# Fitting a nanobody to an NTP pyrophosphatase

We begin with a nanobody of 122 residues, its three binding loops, the CDRs, laid against a mostly helical surface. That surface belongs to our target, an NTP pyrophosphatase (non-canonical NTP hydrolase) from Alphaproteobacteria.

Here is the target: MTRFPPKMSHLENEAHNGIEALQQLAHETAKNAGWYTDPATGEKVERNFGEVVALMHSELSEALEADRKGSKDDKLHWRDGREVEFADCILRILDTAAALNLDVAGALIEKNRYNRQRADHKLQNRVAEGGKKY

And here is the starting binder: QVQLVESGGGLVQAGGSLRLSCAASGRLEDIYLVGWFRQAPGKERDIVAAINRFGGPTYYADSVKGRFTISRDNAKNTVYLQMNSLKPEDTAVYYCNAILSKWGPGPDYRSWGQGTQVTVSS

The predicted pose of the binder on its target:
């Protein structure tokens, strides 16, 4: 018998599982590409956190440039460049989360719940304060 | 295949300034990310600052924020690290690093300079 945390809705559970699967895929891809192995020694290496965050920022800078130029991706030429750069950023985040054992999938669900509850609370307060609204 | 040559290191008194240069053998616009790292004796090499190919600084370590500024000059294919208000704890070998593509099979996608010594005396 496990703890009884607040249960996820079906959609939240699907989203959580999908993000965790993508995290595993992204991290395996990065490991297979040699990002976590010293090429001279073959030993496992940790990545510098500041560097990986700088690379995430660089992906967002690429997205901004793609928007300015209205460009498609250089490799996936059928895709909007912004789509690919956002995807590259997300893949870097999830790879890093796997390497550092960070529960980003859980955090996304909890933060989205928090944001929904804040939005609902503000709407109820407006209706009560301003009288009849839609 | 990009060669990086650092210069500008030296001995300076605490409170002084130095400007490091990292000259690249290729166009800076073709380098995905350039970073400055430093390694103090007995410590691991750690990132200090980074700048992307569009000229935006993307990272500063908390220990150098407000004192160090990374910048680039595309005409000279050179990235700079302006270091002001230097402290003895800034003493280290400073390395320039280039990441040559967004994705790739490991270390062939990055290039390191030989390093330049910075020594800050009290």
């Amino acid at each position: 018998m496990t703890r009884f945390p607040p249960k996820m809705s079906h959609l939240e559970n699907e989203a959580h599982n999908g993000i965790e699967a993508l995290q595993q895929l992204a991290h395996e891809t990065a490991k297979n590409a040699g990002w976590y192995t010293d090429p001279a020694t073959g030993e496992k290496v940790e990545r510098n956190f500041g560097e990986v965050v700088a690379l995430m920022h660089s992906e967002l800078s690429e997205a901004l440039e793609a928007d300015r130029k209205g460009s498609k991706d250089d490799k996936l030429h059928w895709r909007d460049g912004r789509e690919v750069e956002f995807a590259d950023c997300i893949l870097r985040i999830l790879d890093t989360a796997a390497a550092l054992n960070l529960d980003v999938a859980g955090a996304l669900i909890e933060k989205n719940r928090y944001n929904r509850q804040r939005a609902d609370h503000k709407l109820q307060n407006r209706v009560a304060e301003g009288g009849k609204k839609y | 295949q990009v060669q990086l040559v650092e210069s500008g290191g030296g001995l300076v008194q605490a409170g002084g300034s130095l400007r490091l240069s990292c000259a690249a053998s290729g166009r800076l616009e073709d380098i995905y990310l350039v970073g400055w790292f430093r390694q103090a004796p007995g410590k691991e090499r750690d990132i200090v600052a980074a700048i992307n190919r569009f000229g935006g600084p993307t990272y500063y370590a908390d220990s150098v924020k407000g004192r160090f500024t990374i910048s680039r000059d595309n005409a000279k294919n050179t990235v700079y690290l302006q270091m002001n208000s230097l402290k003895p704890e800034d003493t280290a070998v400073y390395y320039c690093n280039a990441i040559l593509s967004k994705w790739g099979p490991g270390p062939d996608y990055r290039s390191w300079g030989q390093g330049t010594q910075v020594t800050v005396s009290s």

Every structure and binding effect I describe is a computational prediction, not a measurement. Numbering runs sequentially along each chain, with no antibody scheme.

The binder follows an acidic target helix from Gly50 to Glu65. Binder Tyr32 and Leu33 cover the middle, its Arg53 and Phe54 meet target Glu62, and its framework touches target Asn48. From CDR3, Lys102 forms salt bridges with target Glu59, Glu85 and Asp88.

Each step edits the best binder so far, which I call the reference.

## CDR1 and CDR2 against the helix

Take phenylalanine in place of Tyr32, serine in place of Thr58 and proline in place of Asp108. The tyrosine lies on the helix and hydrogen-bonds to target Glu59, the threonine touches target His57, and the aspartate has no steady partner.

The predicted outcome is a gain in binding, and this becomes the reference. Phe32 packs against target Leu55, Ser58, Glu59 and Glu62, binder Ser58 keeps a backbone hydrogen bond to target His57, and Pro108 meets target Gly34 and Trp35. Added nonpolar packing may explain it, though we cannot divide the credit.

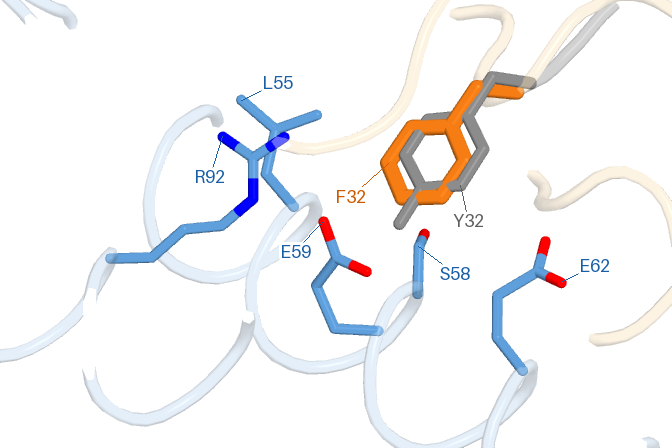
Phenylalanine (orange) in place of Tyr32 (gray), with target Leu55, Ser58, Glu59 and Glu62 in blue. Only one of the repeated predictions is pictured each time, with dashes for its possible hydrogen bonds; the text counts only contacts that most of the models share.

Now try arginine in place of Phe32, lysine in place of Arg53 and aspartate in place of Ile99. Phe32 and Arg53 share target Glu62, while Ile99 touches target Trp35, Glu51 and Leu55.

In simulations, this variant is predicted to bind far less favorably than the reference. No reliable pose emerges, but I suspect that charges suit the packed sites at 32 and 99 poorly, especially an acid beside target Glu51.

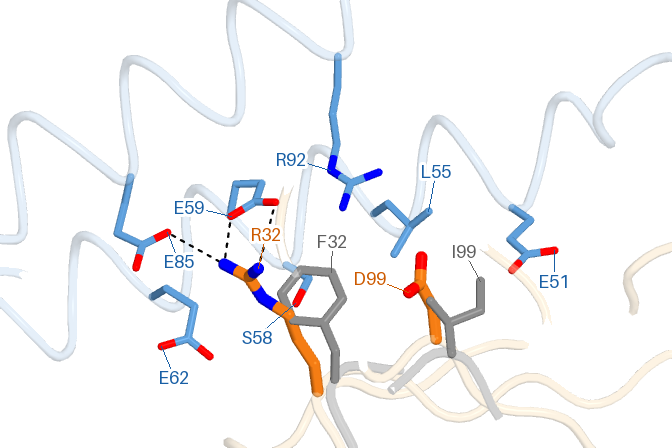
Arginine in place of Phe32 and aspartate in place of Ile99, with target Glu51, Leu55 and Glu59.

Next come leucine in place of Phe32, the ring on the helix, and glycine in place of Ala50, which grazes target Ala54.

Relative to the reference, these edits make a much poorer predicted binder. Its placement is uncertain. Leucine lacks the broad flat face, and glycine may loosen the backbone.

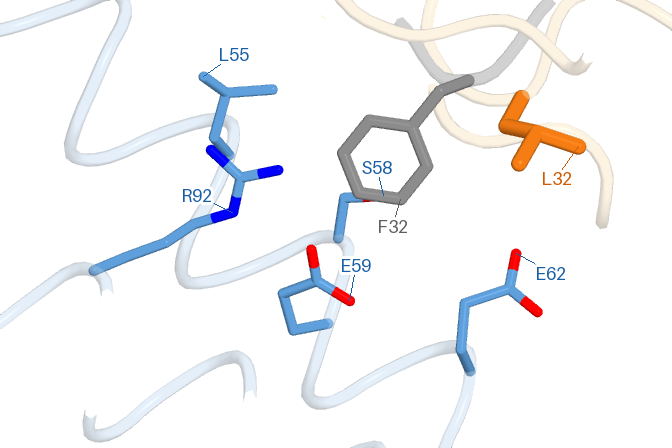
Leucine in place of Phe32, with target Leu55, Ser58, Glu59 and Glu62.

Consider glutamate in place of Asn52, tyrosine in place of Ser58 and leucine in place of Pro107. The first two originals hydrogen-bond to target Ser61 and His57 respectively, and the proline brushes target Ala33.

With these edits, modelled binding appears greatly diminished. There is no dependable structure to inspect, though the larger CDR2 side chains may crowd the helix.

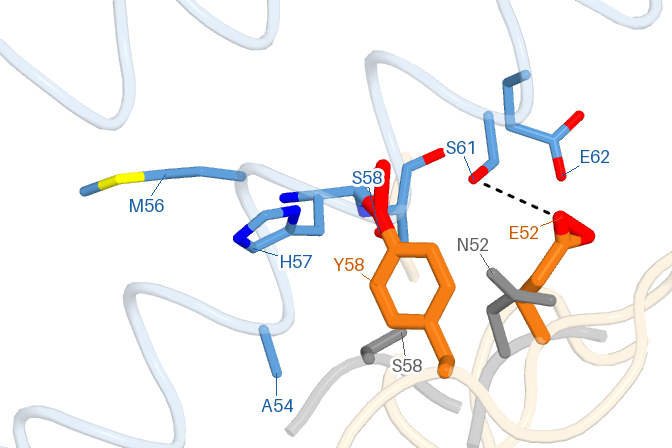
Tyrosine in place of Ser58 and glutamate in place of Asn52, with target His57, Ser58 and Ser61.

What about isoleucine in place of Leu33, with arginine in place of Tyr59? The leucine rests on target Ala54 and Leu55, the tyrosine on target Gly50.

The computed outlook is strongly negative, and the complex has no convincing arrangement. Branching nearer the backbone might spoil the fit at 33, or arginine might sit badly against the helix.

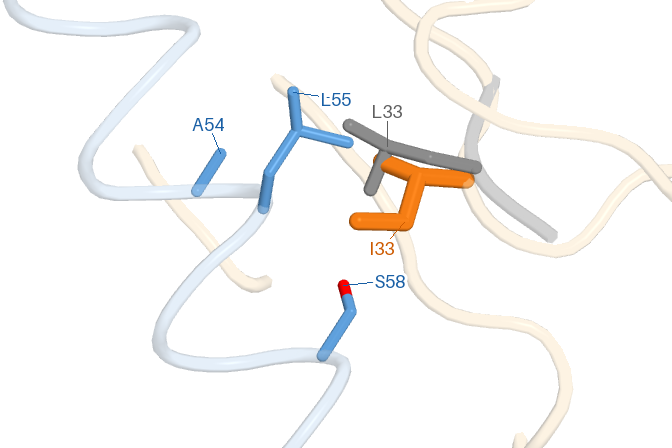
Isoleucine in place of Leu33, overlaid on the reference pose, with target Ala54, Leu55 and Ser58.

We turn to isoleucine in place of Ala50 and tyrosine in place of Gly106. The small originals only skim target Ala54 and Ala33, respectively.

The predicted outcome is a large loss of binding. Without a trustworthy pose, I can only suggest that one or both sites lack room for bulk.

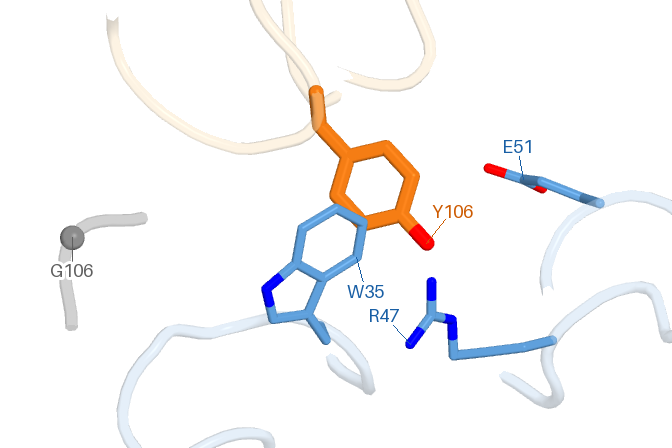
Tyrosine in place of Gly106, overlaid on the reference pose, with target Trp35, Arg47 and Glu51.

Suppose we put tyrosine in place of Phe32 and valine in place of Phe54. Phe32 lies across target Leu55, Ser58, Glu59 and Glu62, and Phe54 continues over target Ser61, Glu62 and Glu65.

The simulated variant is predicted to bind much less favorably than the reference. Its position on the target is unresolved, so contacts cannot tell us why. The added hydroxyl may be costly to bury, and valine may be too short to cover the helix.

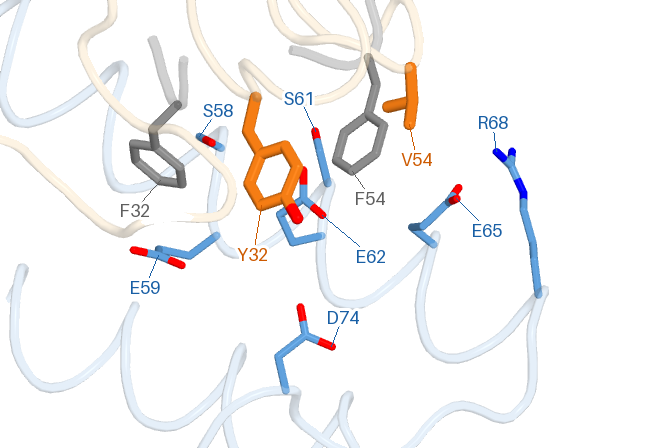
Tyrosine in place of Phe32 and valine in place of Phe54, with target Ser58, Glu59, Ser61, Glu62 and Glu65.

This step puts methionine in place of Ser58, the partner of target His57, and arginine in place of Gly106, beside target Ala33.

Relative to the reference, these edits are expected to make a poorer binder. Met58 packs against target Ala54, His57 and Ser58, but the backbone hydrogen bond goes, and Arg106 gains no partner. Binder Ile99 and Pro108 both leave target Trp35, which may outweigh the new packing.

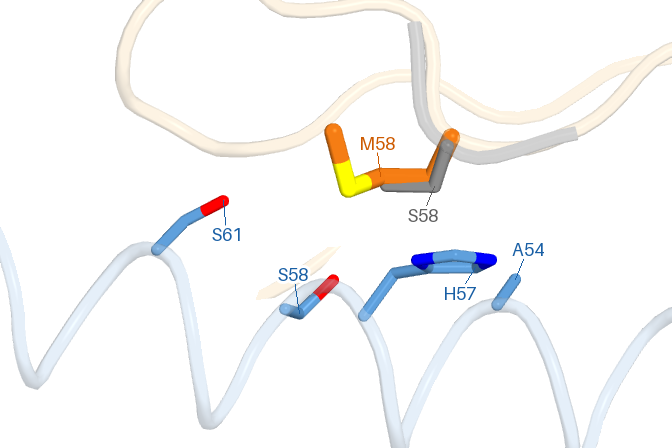
Methionine in place of Ser58, with target Ala54, His57, Ser58 and Ser61.

## CDR3 and its partners

Here we have tyrosine in place of Phe32, histidine in place of Trp103 and valine in place of Pro107. Phe32 lies on the helix and Pro107 by target Ala33. Trp103 nestles among target residues including Ala26, Ala30, Leu91 and Arg92.

With these edits, predicted binding appears diminished. Tyr32 hydrogen-bonds to target Glu59 and Val107 stays peripheral, but His103 leaves the tryptophan's site for target Lys75. Emptying that pocket is a plausible cost.

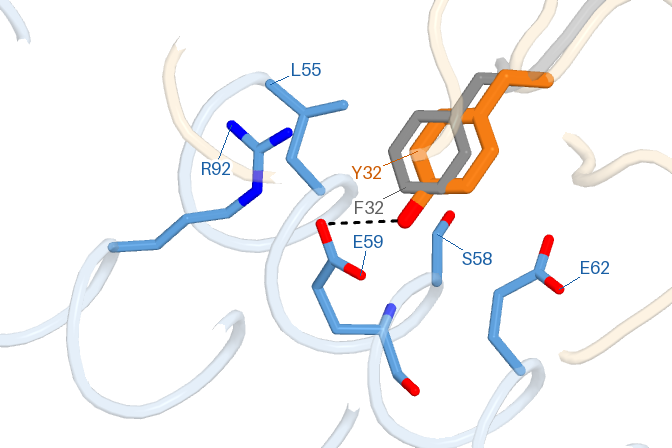
Tyrosine in place of Phe32, with target Leu55, Glu59, Glu62 and Arg92.

Now a single edit: histidine in place of Asn97, which has no lasting target contact.

The computed outlook is positive, and we carry the edit forward. His97 hydrogen-bonds to target Glu51, probably thanks to its longer reach. Binder Arg110 gives up its salt bridge to that glutamate, while framework Phe37 settles against target Asn48 and Glu51.

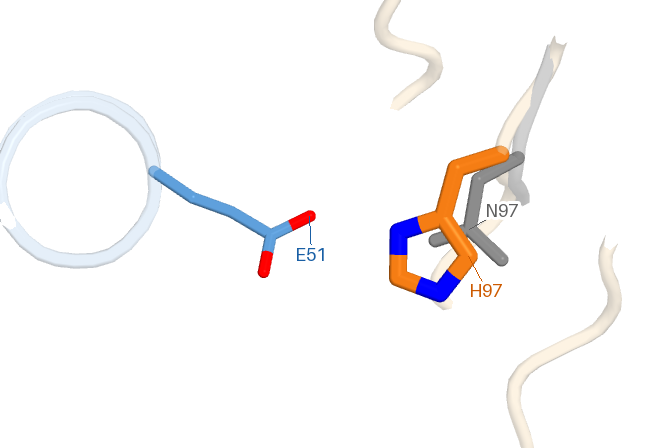
Histidine in place of Asn97, with target Glu51.

Next is threonine in place of Lys102, which in the reference touches target Glu62 and forms a salt bridge with target Glu85.

The outcome is a large predicted loss. Thr102 makes only glancing contact with target Trp35, Glu59 and Arg92. This edit stands alone, so the lysine matters, most likely by carrying a positive charge into an acidic patch.

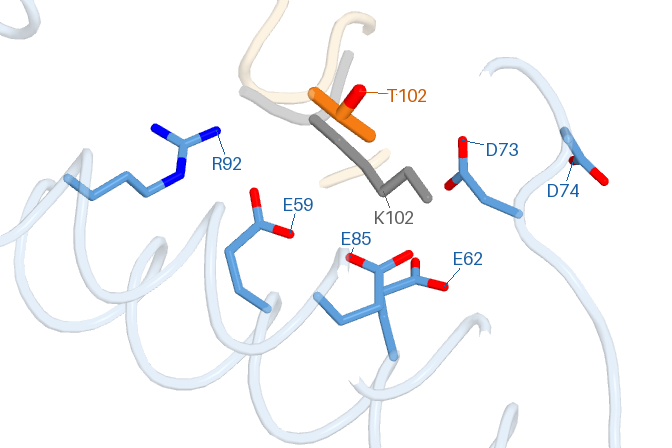
Threonine in place of Lys102, with target Glu59, Glu62, Glu85 and Arg92.

## The helix face around target Leu55

Take leucine in place of Phe32, methionine in place of Leu33 and leucine in place of Phe54. The first two originals share target Leu55, and Phe54 covers target Ser61, Glu62 and Glu65.

In simulations, the variant is predicted to bind less favorably than the reference. Met33 keeps the same partners, but Leu32 loses target Leu55 and Glu59, and Leu54 loses target Glu62. Thinner coverage of the helix may be responsible.

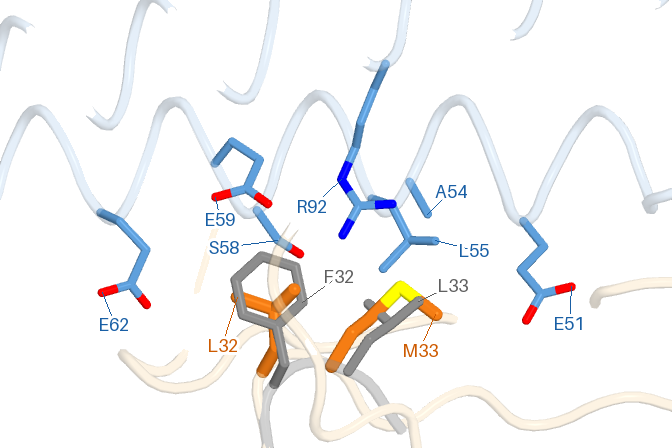
Leucine in place of Phe32 and methionine in place of Leu33, with target Ala54, Leu55, Ser58 and Glu62.

Then we try aspartate in place of Pro57, which leans on target His57, and leucine in place of Ile99, which touches target Trp35, Glu51 and Leu55.

The pair makes a poorer predicted binder than the reference. Asp57 hardly reaches the target, and both Leu99 and His97 lose target Glu51, although binder Arg110 regains it. The original shapes may hold their neighbors in position.

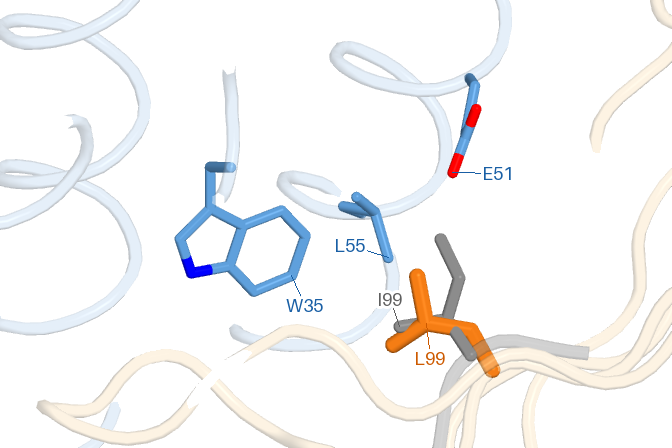
Leucine in place of Ile99, with target Trp35, Glu51 and Leu55.

What about methionine in place of Tyr59, the ring on target Gly50?

Modelled binding appears essentially unaffected, so the reference stays. Met59 only brushes target Gly50 and Ala54, suggesting that this ring is dispensable.

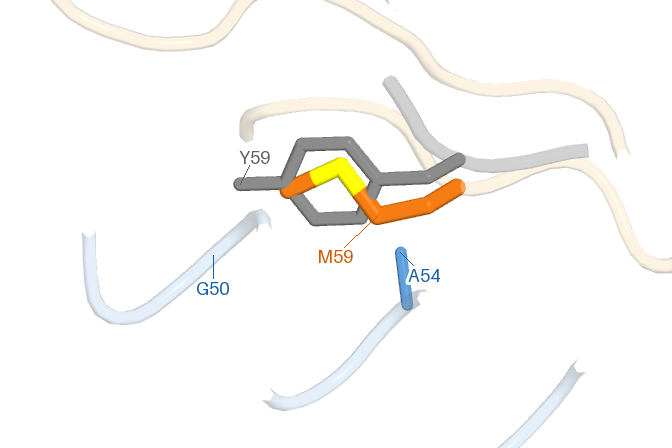
Methionine in place of Tyr59, with target Gly50 and Ala54.

Now put tyrosine in place of Phe32, on the helix, and asparagine in place of His97, the partner of target Glu51.

The predicted outlook is strongly negative. Asn97 has no steady contact, and binder Phe37 and Ile47 leave target Asn48. Tyr32 hydrogen-bonds to target Ser58 and Glu59, but perhaps those bonds do not repay the cost of stripping water from its hydroxyl.

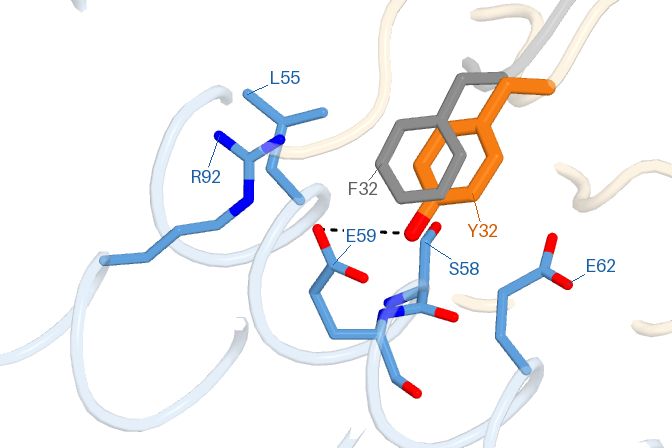
Tyrosine in place of Phe32, with target Leu55, Ser58, Glu59 and Glu62.

## CDR2 and the flank of CDR3

Consider leucine in place of Phe54, over target Ser61, Glu62 and Glu65, with glycine in place of Tyr109, which has no regular partner.

The computed outcome is a gain in binding, giving a new reference. Here Leu54 keeps the ring's partners, and Gly109 makes no steady contact. The contacts do not explain the gain.

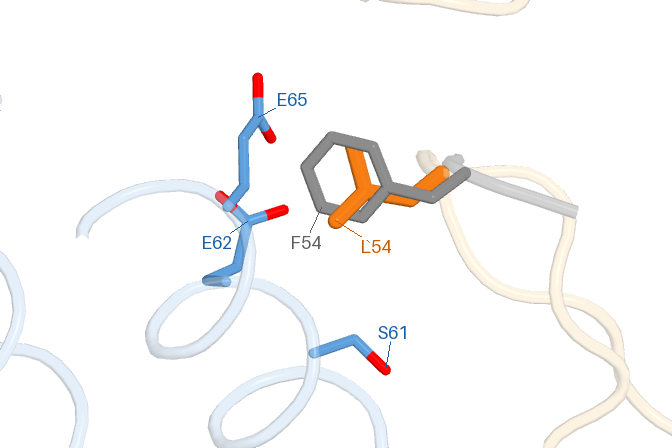
Leucine in place of Phe54, with target Ser61, Glu62 and Glu65.

This step brings aspartate in place of Gly56, which has no stable contact, and serine in place of Pro105, which grazes target Ala33.

In simulations, the variant is predicted to bind more favorably than the reference, and we keep both edits. Asp56 hydrogen-bonds to target Ser61, while Ser105 has no steady partner. The new bond is a likely contributor, though its effect is not isolated.

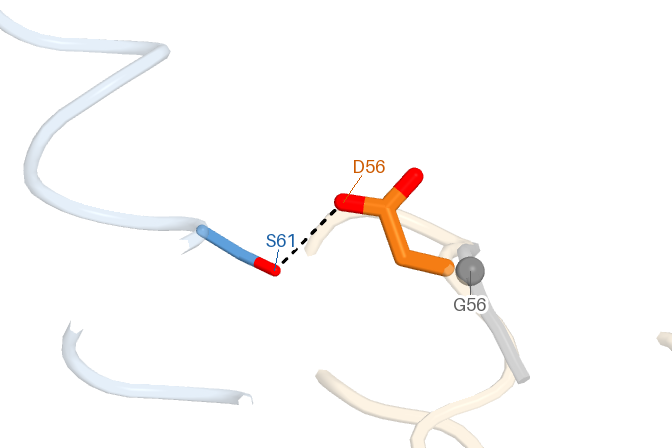
Aspartate in place of Gly56, with target Ser61.

Now take leucine in place of Ala50, near target Ala54, and glutamate in place of Pro108, which rests on target Gly34 and Trp35.

Relative to the reference, this is predicted to be a much poorer binder. Leu50 reaches target Glu51, but binder Ile47 loses that residue and target Asn48. Glu108 and Ile99 both miss target Trp35, although binder Pro107 now touches it. Crowding at 50 and lost packing at 108 could each contribute.

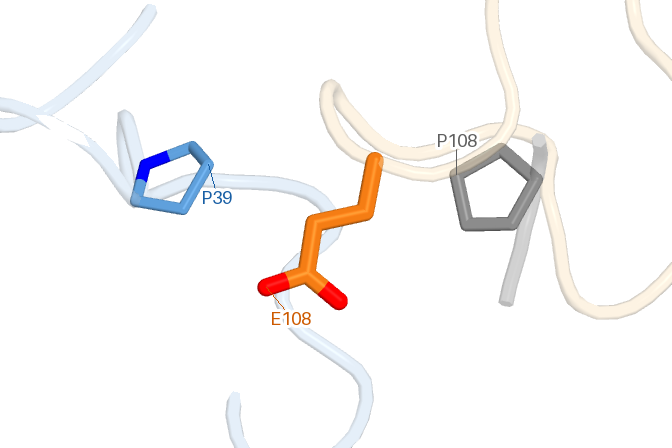
Glutamate in place of Pro108, with the reference binder overlaid on the new pose and target Pro39 shown.

## The whole interface

The best design carries Phe32, Leu54, Asp56, Ser58, His97, Ser105, Pro108 and Gly109. It is predicted to bind far better than the start, with a confidently modelled interface.

Here is its sequence: QVQLVESGGGLVQAGGSLRLSCAASGRLEDIFLVGWFRQAPGKERDIVAAINRLGDPSYYADSVKGRFTISRDNAKNTVYLQMNSLKPEDTAVYYCHAILSKWGSGPPGRSWGQGTQVTVSS

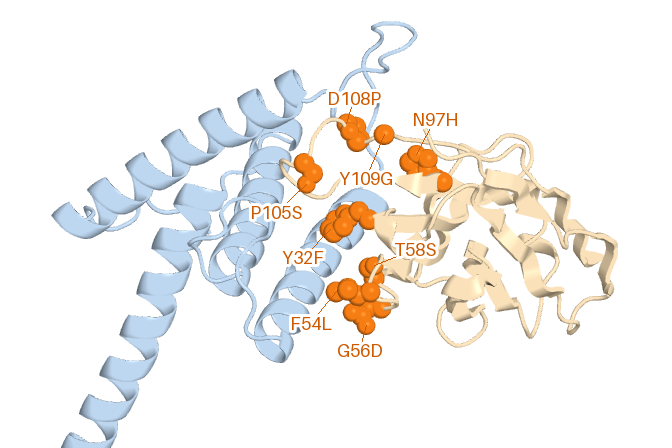
The final complex, with the target pale blue, the binder pale orange and side chains that differ from the start as orange spheres.

So what does this target want? Along its helix, the predictions favor nonpolar cover from binder Phe32, Leu33, Leu54 and Ile99. Around that, they favor well-placed polar partners: His97 for target Glu51, Asn52 and Asp56 for target Ser61, and Arg53 for target Glu62.

In CDR3, they favor a long positive side chain at 102 among target Glu59, Glu85 and Asp88, a large aromatic at 103 by target Ala30 and Leu91, and proline at 108 against target Trp35.

The predictions argue most clearly against a short, neutral replacement for binder Lys102. More tentatively, since these edits come in combinations, they disfavor charge at 32 or 99, tyrosine or leucine at 32, and bulk at 50, 58 or 106.